# Nanobody variants against Arabidopsis ATR3

The target is NADPH-dependent diflavin oxidoreductase 1 (ATR3) from Arabidopsis thaliana.

Target sequence: KPDCFLKMTRNEVLTKAESTKDVRHFEFQFVSSTIEYEVGDVVELLPSQNSSVVDAFIERCGLDPESFITVGPRETENSSFSEEMITQIPIKLKTFVELTMDVTSASPRRYFFEIMSFYATAEHEKERLQYFASPEGRDDLYNYNQKERRSILEVLEDFPSVQIPFDWLVQLVPPLKPRAFSISSSPLAHPAAVHLTVSIVSWITPYKRTRKGLCSSWLASLAPEQEVNIPVWFHKGSLPAPSQSLP

Starting nanobody, numbered sequentially: QVQLQESGGGLVQPGGSLRLSCAASGFTFEDYAMHWVRQAPGEGREWVSEISWSGGTTYYADSVKGRFTIARDNVKNTLYLLMDSLKSDDTAVYYCAREGDYWSTPEDFDSWGQGTQVTVSS

This is the structural model for those sequences.
Amino acid sequence: KPDCFLKMTRNEVLTKAESTKDVRHFEFQFVSSTIEYEVGDVVELLPSQNSSVVDAFIERCGLDPESFITVGPRETENSSFSEEMITQIPIKLKTFVELTMDVTSASPRRYFFEIMSFYATAEHEKERLQYFASPEGRDDLYNYNQKERRSILEVLEDFPSVQIPFDWLVQLVPPLKPRAFSISSSPLAHPAAVHLTVSIVSWITPYKRTRKGLCSSWLASLAPEQEVNIPVWFHKGSLPAPSQSLP
Amino acid sequence: QVQLQESGGGLVQPGGSLRLSCAASGFTFEDYAMHWVRQAPGEGREWVSEISWSGGTTYYADSVKGRFTIARDNVKNTLYLLMDSLKSDDTAVYYCAREGDYWSTPEDFDSWGQGTQVTVSS
Repeated sequence: KPDCFLKMTRNEVLTKAESTKDVRHFEFQFVSSTIEYEVGDVVELLPSQNSSVVDAFIERCGLDPESFITVGPRETENSSFSEEMITQIPIKLKTFVELTMDVTSASPRRYFFEIMSFYATAEHEKERLQYFASPEGRDDLYNYNQKERRSILEVLEDFPSVQIPFDWLVQLVPPLKPRAFSISSSPLAHPAAVHLTVSIVSWITPYKRTRKGLCSSWLASLAPEQEVNIPVWFHKGSLPAPSQSLP
Repeated sequence: QVQLQESGGGLVQPGGSLRLSCAASGFTFEDYAMHWVRQAPGEGREWVSEISWSGGTTYYADSVKGRFTIARDNVKNTLYLLMDSLKSDDTAVYYCAREGDYWSTPEDFDSWGQGTQVTVSS
């Protein structure tokens, strides 16, 4: 449940075209309600995932994007499942995936490959997945998956005979997480606005694939005249550390 | 719940050695790459070293290459950093960190320890 919504009113490139860095100034205004913040506060924004990638994931998994689903708390495990995935009323499957399952900017864990092996029908795929899940294959899996920053969709496409039930996907796909940014505006100067200065994150993997940060690249792609309402949360102080030890 | 606890820091003379340990619990340790990150007073975090899931592959920042050795014991769920030829520039709080599933900057790990102070007196 977000604190409020923001909409973008300005997207300005700050770096020169010859620079290897891409830094942007973004301005947002509140939608419907305002939240008071102080200098030095942090805002978390829930990024939107590329719709075509979400569609490809749903199609690859043999799912109906227009079907209605509910997700309950009874499937608790030591995987990536989180409270944000629990729904109280039925929602469209596509909407659930878009808002809660990170299919674009997270890599699956080793247990996901073990589960894939049970649902592989091609023998060579089953054998490779069993190898990846085994102690002998651990470093090869790390290099294949984690160092290359392979997404869930990319992994599933490499193993086309695998068809995982949606209940497993909900448990094993990392949840979509909001991203935190330091607020660069003063509420005294801009009382109804939030300004951010954001570096657009990208890097090159060992096999020369370009990967981009989901939230920063999504923000860079937005046009100010678009009526996109961004769910946000406000927090005191400096940017939070990467995920703390969870209770 | 995930817990990482560093130990082994202390005061050491330049040219000396220390071994840091990080005890891990609350997760399947061998399924995660592990990192050491340090932070000197008044400075940002600096990535130091990374070790693969099995321990078969290691990576080091240029500033510590040849002097530091990262290791892990997947039976005891413990990460190590063996520091040799220590310099005053190595003075920092050292954190062990777990690499998460999310594509983020190399400094954005999903779990961190409390840190252990290493002081190299000049």

All structures and binding outcomes here are computed predictions, and none comes from an assay.

## Round 1: E to Y at position 50

In the binder's CDR2, E50 hydrogen-bonds to target Y142 and forms a salt bridge with K147. Predicted binding change for Y at this position: a large decrease. The variant has no reliable pose, possibly because the ring is too bulky here. The starting design remains the parent sequence.

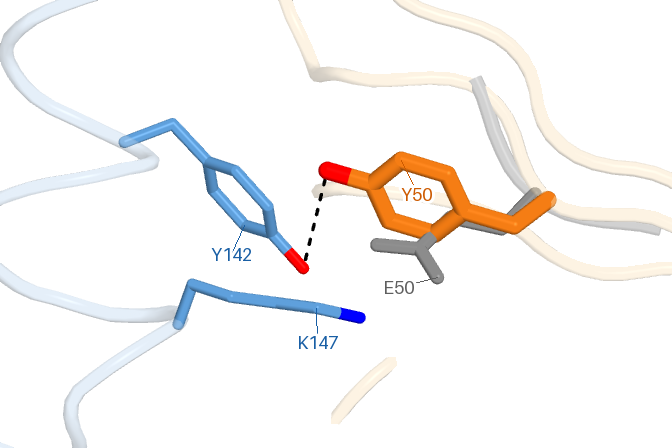
E to Y at position 50 near target Y142 and K147, with the old side chain gray, the new one orange and target residues blue. These views use one predicted model apiece and draw its polar contacts as dashes; only those that persist from model to model count as bonds in the text.

## Round 2: W to Q at position 103

Binder W103, in CDR3, lies against target residues including A106, R149 and W203, and hydrogen-bonds to S107. With Q here, predicted binding weakens. The binder cannot be placed with confidence, but Q probably fills less space than this broad patch needs. W103 stays.

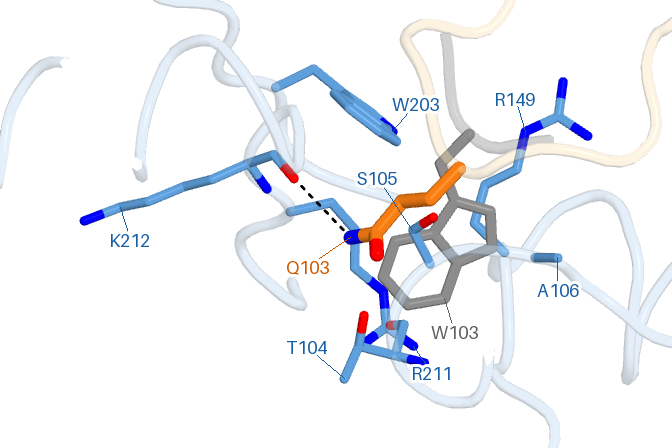
W to Q at position 103, with target A106, R149 and W203.

## Round 3: W to F at position 53

Binder W53, in CDR2, rests on R138, L141, Y142 and Q146 of a target helix. For the F53 variant, the interface is predicted to bind far better.

F53 keeps those partners, and the backbones of binder F53 and G56 gain hydrogen bonds to target D139. The smaller ring may let the loop settle closer to the helix. This variant becomes the parent sequence.

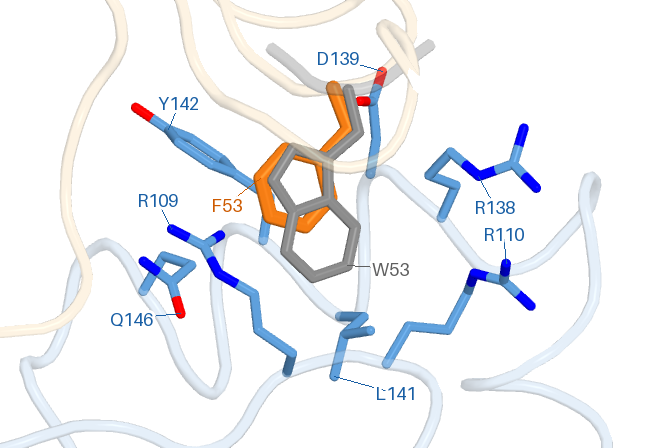
W to F at position 53, with target R138, D139, L141, Y142 and Q146.

## Round 4: S to K at position 54, D to H at position 101

The backbone of binder S54 (CDR2) bonds to target D139. Binder D101 (CDR3) pairs backbones with target S107 and forms a salt bridge with R109. Predicted binding change for K54 with H101: a large decrease.

K54 reaches target P135 and R138, H101 replaces the salt bridge with a hydrogen bond, and binder F53 loses target Q146. Extra positive charge near target arginines may be unfavorable, though neither mutation is isolated. Both are dropped.

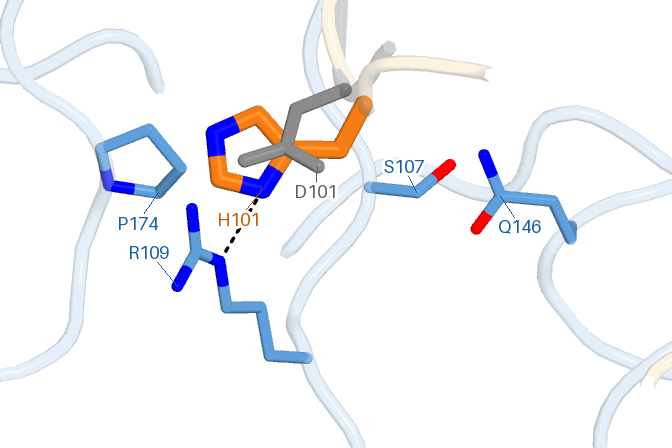
D to H at position 101, with target S107, R109 and P174.

## Round 5: F to Q at position 53, D to S at position 101

Binder F53 covers the target helix, while D101 pairs with target R109. With Q53 and S101, predicted binding weakens sharply.

Q53 loses target D139, L141 and Q146, and S101 retains only the backbone bond to target S107. Thinner packing at either site could be responsible. The parent sequence is unchanged.

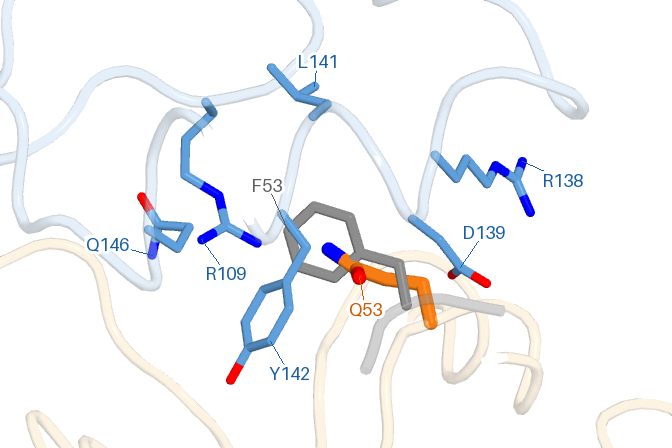
F to Q at position 53, with target R138, L141, Y142 and Q146.

## Round 6: Y to V at position 102

Binder Y102, in CDR3, contacts target D102, A106, P174, P175 and K177, and hydrogen-bonds to the P175 backbone. The V102 variant is predicted to bind worse. Of those partners only A106 remains, suggesting that V is too short to span the patch. Y102 stays.

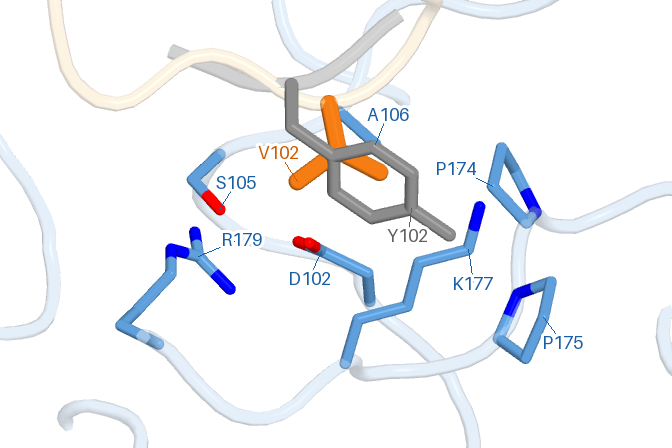
Y to V at position 102, with target A106, P174, P175 and K177.

## Round 7: T to R at position 57, D to N at position 101

Binder T57, in CDR2, only grazes target D139 and N143, while D101 has its salt bridge to target R109. Predicted binding change for R57 with N101: an increase.

R57 forms a salt bridge with target D140 and lies against N143. N101 gives up its charge pairing but still touches target R109 and adds a hydrogen bond to the S107 backbone. Either mutation could account for the gain, and both enter the parent sequence.

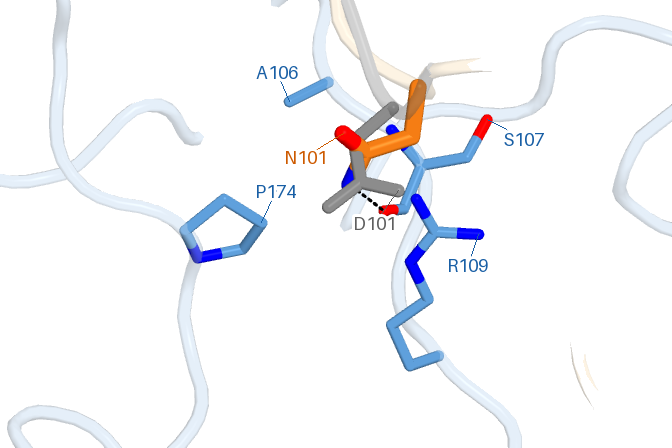
D to N at position 101, with target S107 and R109.

## Round 8: G to R at position 55, S to E at position 104

Binder G55 (CDR2) brushes target D139, and binder S104 (CDR3) hydrogen-bonds to target R179. With R55 and E104, predicted binding holds about steady.

R55 makes little contact, while E104 forms a salt bridge with target R179 and bonds to the backbone of L214, C215 and S216. CDR2 meanwhile loses contacts with target D139, Y142 and N143, which may offset those gains. Neither mutation is kept.

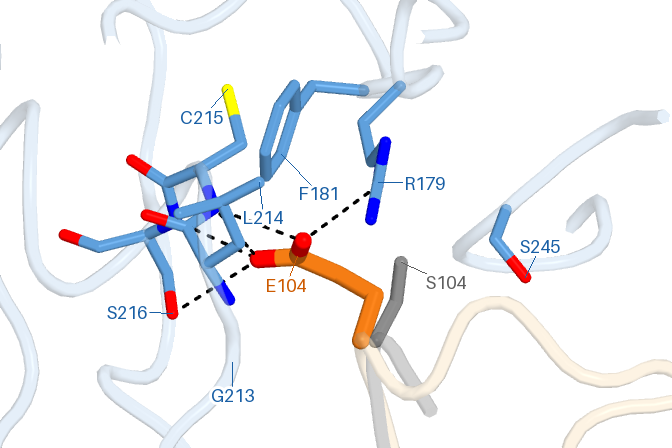
S to E at position 104, with target R179, L214, C215 and S216.

## Round 9: S to K at position 52, Y to H at position 102

Binder S52, in CDR2, bonds to target D139 and touches Y142, while binder Y102 spans the patch around target P174. For the K52 and H102 variant, the interface is predicted to bind far worse.

No dependable pose emerges, so contacts cannot explain the result. K may crowd the helix, or H may cover too little of its patch. Both are dropped.

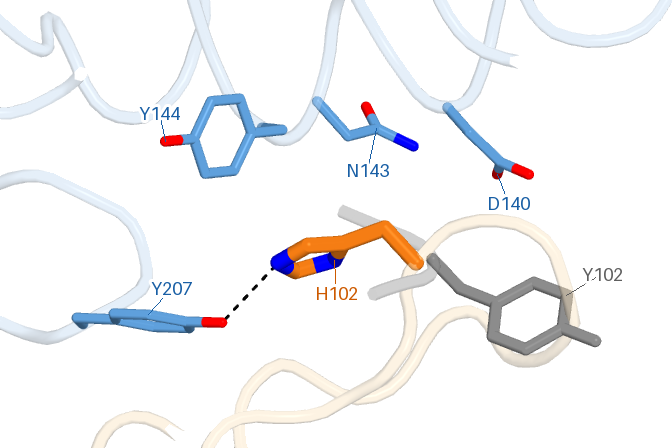
Y to H at position 102, with the parent overlaid on the variant's pose near target D140, N143, Y144 and Y207.

## Round 10: E to W at position 50, S to Y at position 104

Binder E50 engages target Y142 and K147, and binder S104 bonds to target R179. Predicted binding change for W50 with Y104: a large decrease.

The pose is again uncertain. Crowding by a ring at position 50 would agree with round 1, although Y104 may contribute. The parent sequence stands.

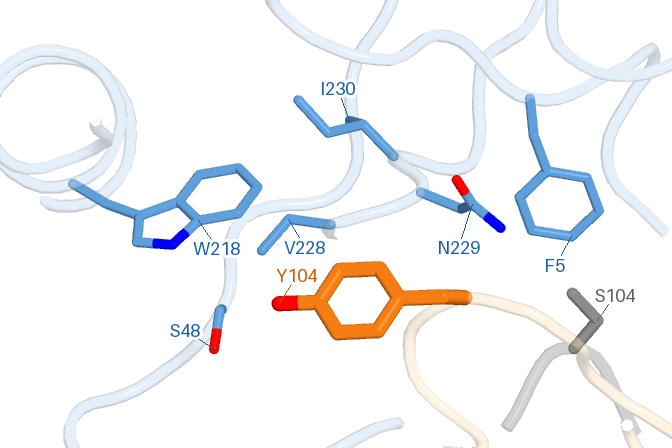
S to Y at position 104, with the parent overlaid on the variant's pose near target F5, W218 and V228.

## Round 11: S to D at position 104, E to Y at position 107

In CDR3, binder S104 bonds to target R179, while binder E107 has no consistent partner. With D104 and Y107, predicted binding improves.

D104 forms a salt bridge with target R179, Y107 rests on target P247, and binder R57 gains contact with target Y142. Charge pairing and ring-on-proline packing both plausibly help, but their shares are unknown. Both mutations join the parent sequence.

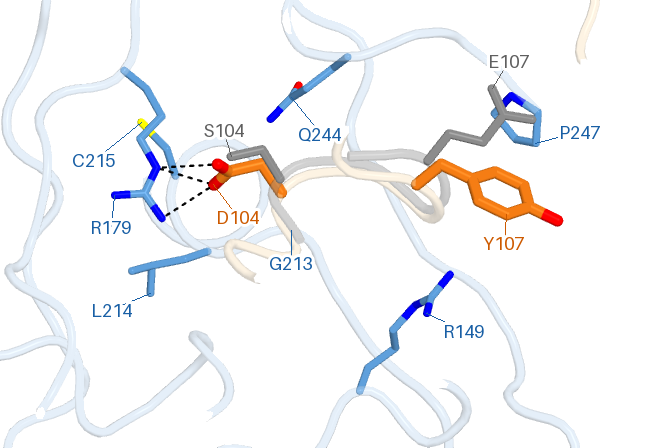
S to D at position 104 and E to Y at position 107, with target R179 and P247.

## Round 12: T to W at position 105, F to H at position 109

In CDR3, binder T105 skims target V201, W203 and Q244. Binder F109 pairs backbones with target S243 and lies on Q244 and S245. The W105 and H109 variant is predicted to bind worse.

W105 reaches target K177 and R179, but H109 keeps only faint contact with Q244, and binder R57 loses its salt bridge. These losses seem to outweigh the new packing. Neither mutation is kept.

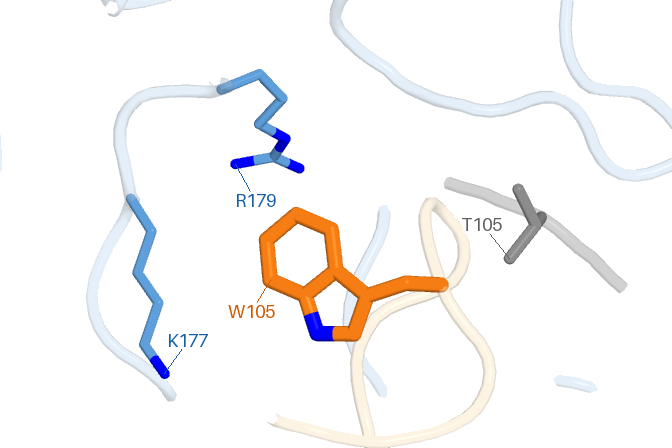
T to W at position 105, with the parent overlaid on the variant's pose near target K177 and R179.

## Round 13: F to L at position 53, E to W at position 99

Binder F53 sits on the target helix, and binder E99 (CDR3) hydrogen-bonds to target Q146 and forms a salt bridge with R149. Predicted binding change for L53 with W99: a large decrease.

L53 loses target L141 and Q146, while W99 trades polar bonds for packing against target Y142, Q146 and R149. The binder shifts, perhaps to accommodate the larger side chain. Both mutations are dropped.

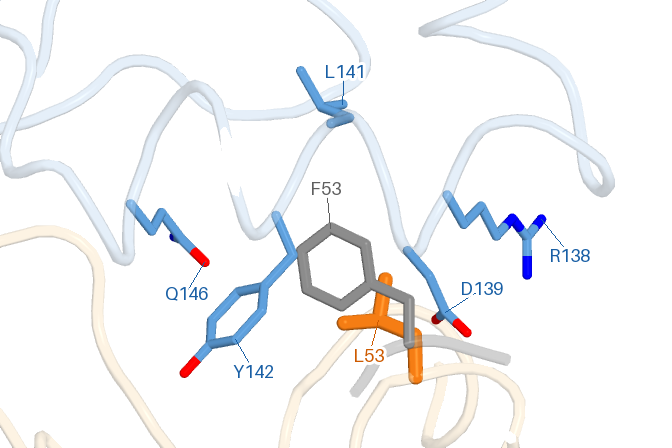
F to L at position 53, with target R138, L141, Y142 and Q146.

## Round 14: E to M at position 50, Y to W at position 59

Binder E50 and Y59, in CDR2, both contact target Y142 and K147. With M50 and W59, predicted binding is about unchanged.

M50 touches Y142 without the former polar bonds, and W59 keeps both partners. The salt bridge to K147 therefore appears dispensable, at least alongside W59, and a flexible chain may fit where rings do not. The parent sequence is retained.

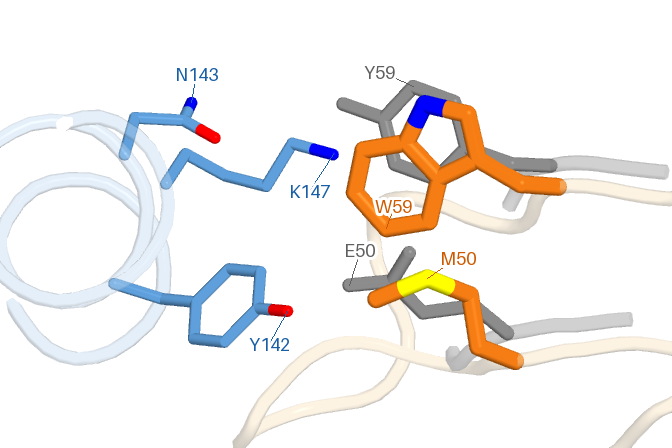
E to M at position 50 and Y to W at position 59, with target Y142, N143 and K147.

## The final design and what the predictions favor

The best design is the round 11 variant, carrying F53, R57, N101, D104 and Y107. It is predicted to bind far better than the start, with a confidently modelled interface.

Final sequence: QVQLQESGGGLVQPGGSLRLSCAASGFTFEDYAMHWVRQAPGEGREWVSEISFSGGRTYYADSVKGRFTIARDNVKNTLYLLMDSLKSDDTAVYYCAREGNYWDTPYDFDSWGQGTQVTVSS

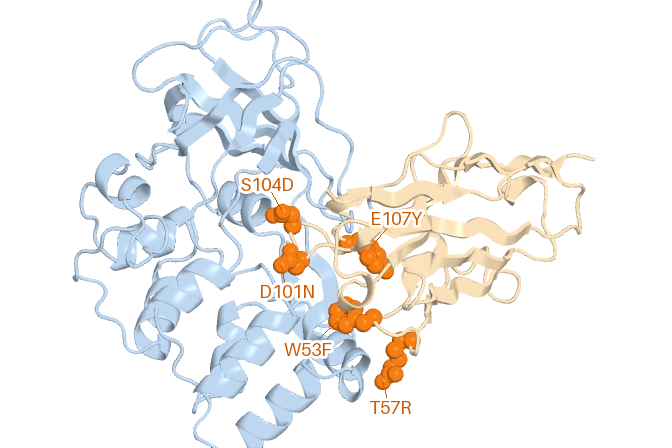
The final complex, with the target pale blue, the binder pale orange and side chains that differ from the start as orange spheres.

Against the target's helical stretch from R138 to K147, the predictions favor F at binder position 53, the only gain traced to a single mutation. Around it, they suggest a small polar residue at 52, flexible E or M at 50, R at 57 facing target D140, and E at 99 near target R149.

In CDR3, they favor the large aromatics Y102 and W103. Paired mutations also support N101 beside target S107, D104 opposite target R179, and rings at 107 and 109 along target S243 to P247.

The predictions argue against bulky rings at binder position 50 and smaller side chains at 102 or 103. Less certainly, they disfavor K at 52 or 54, non-aromatic residues at 53, and W at 99.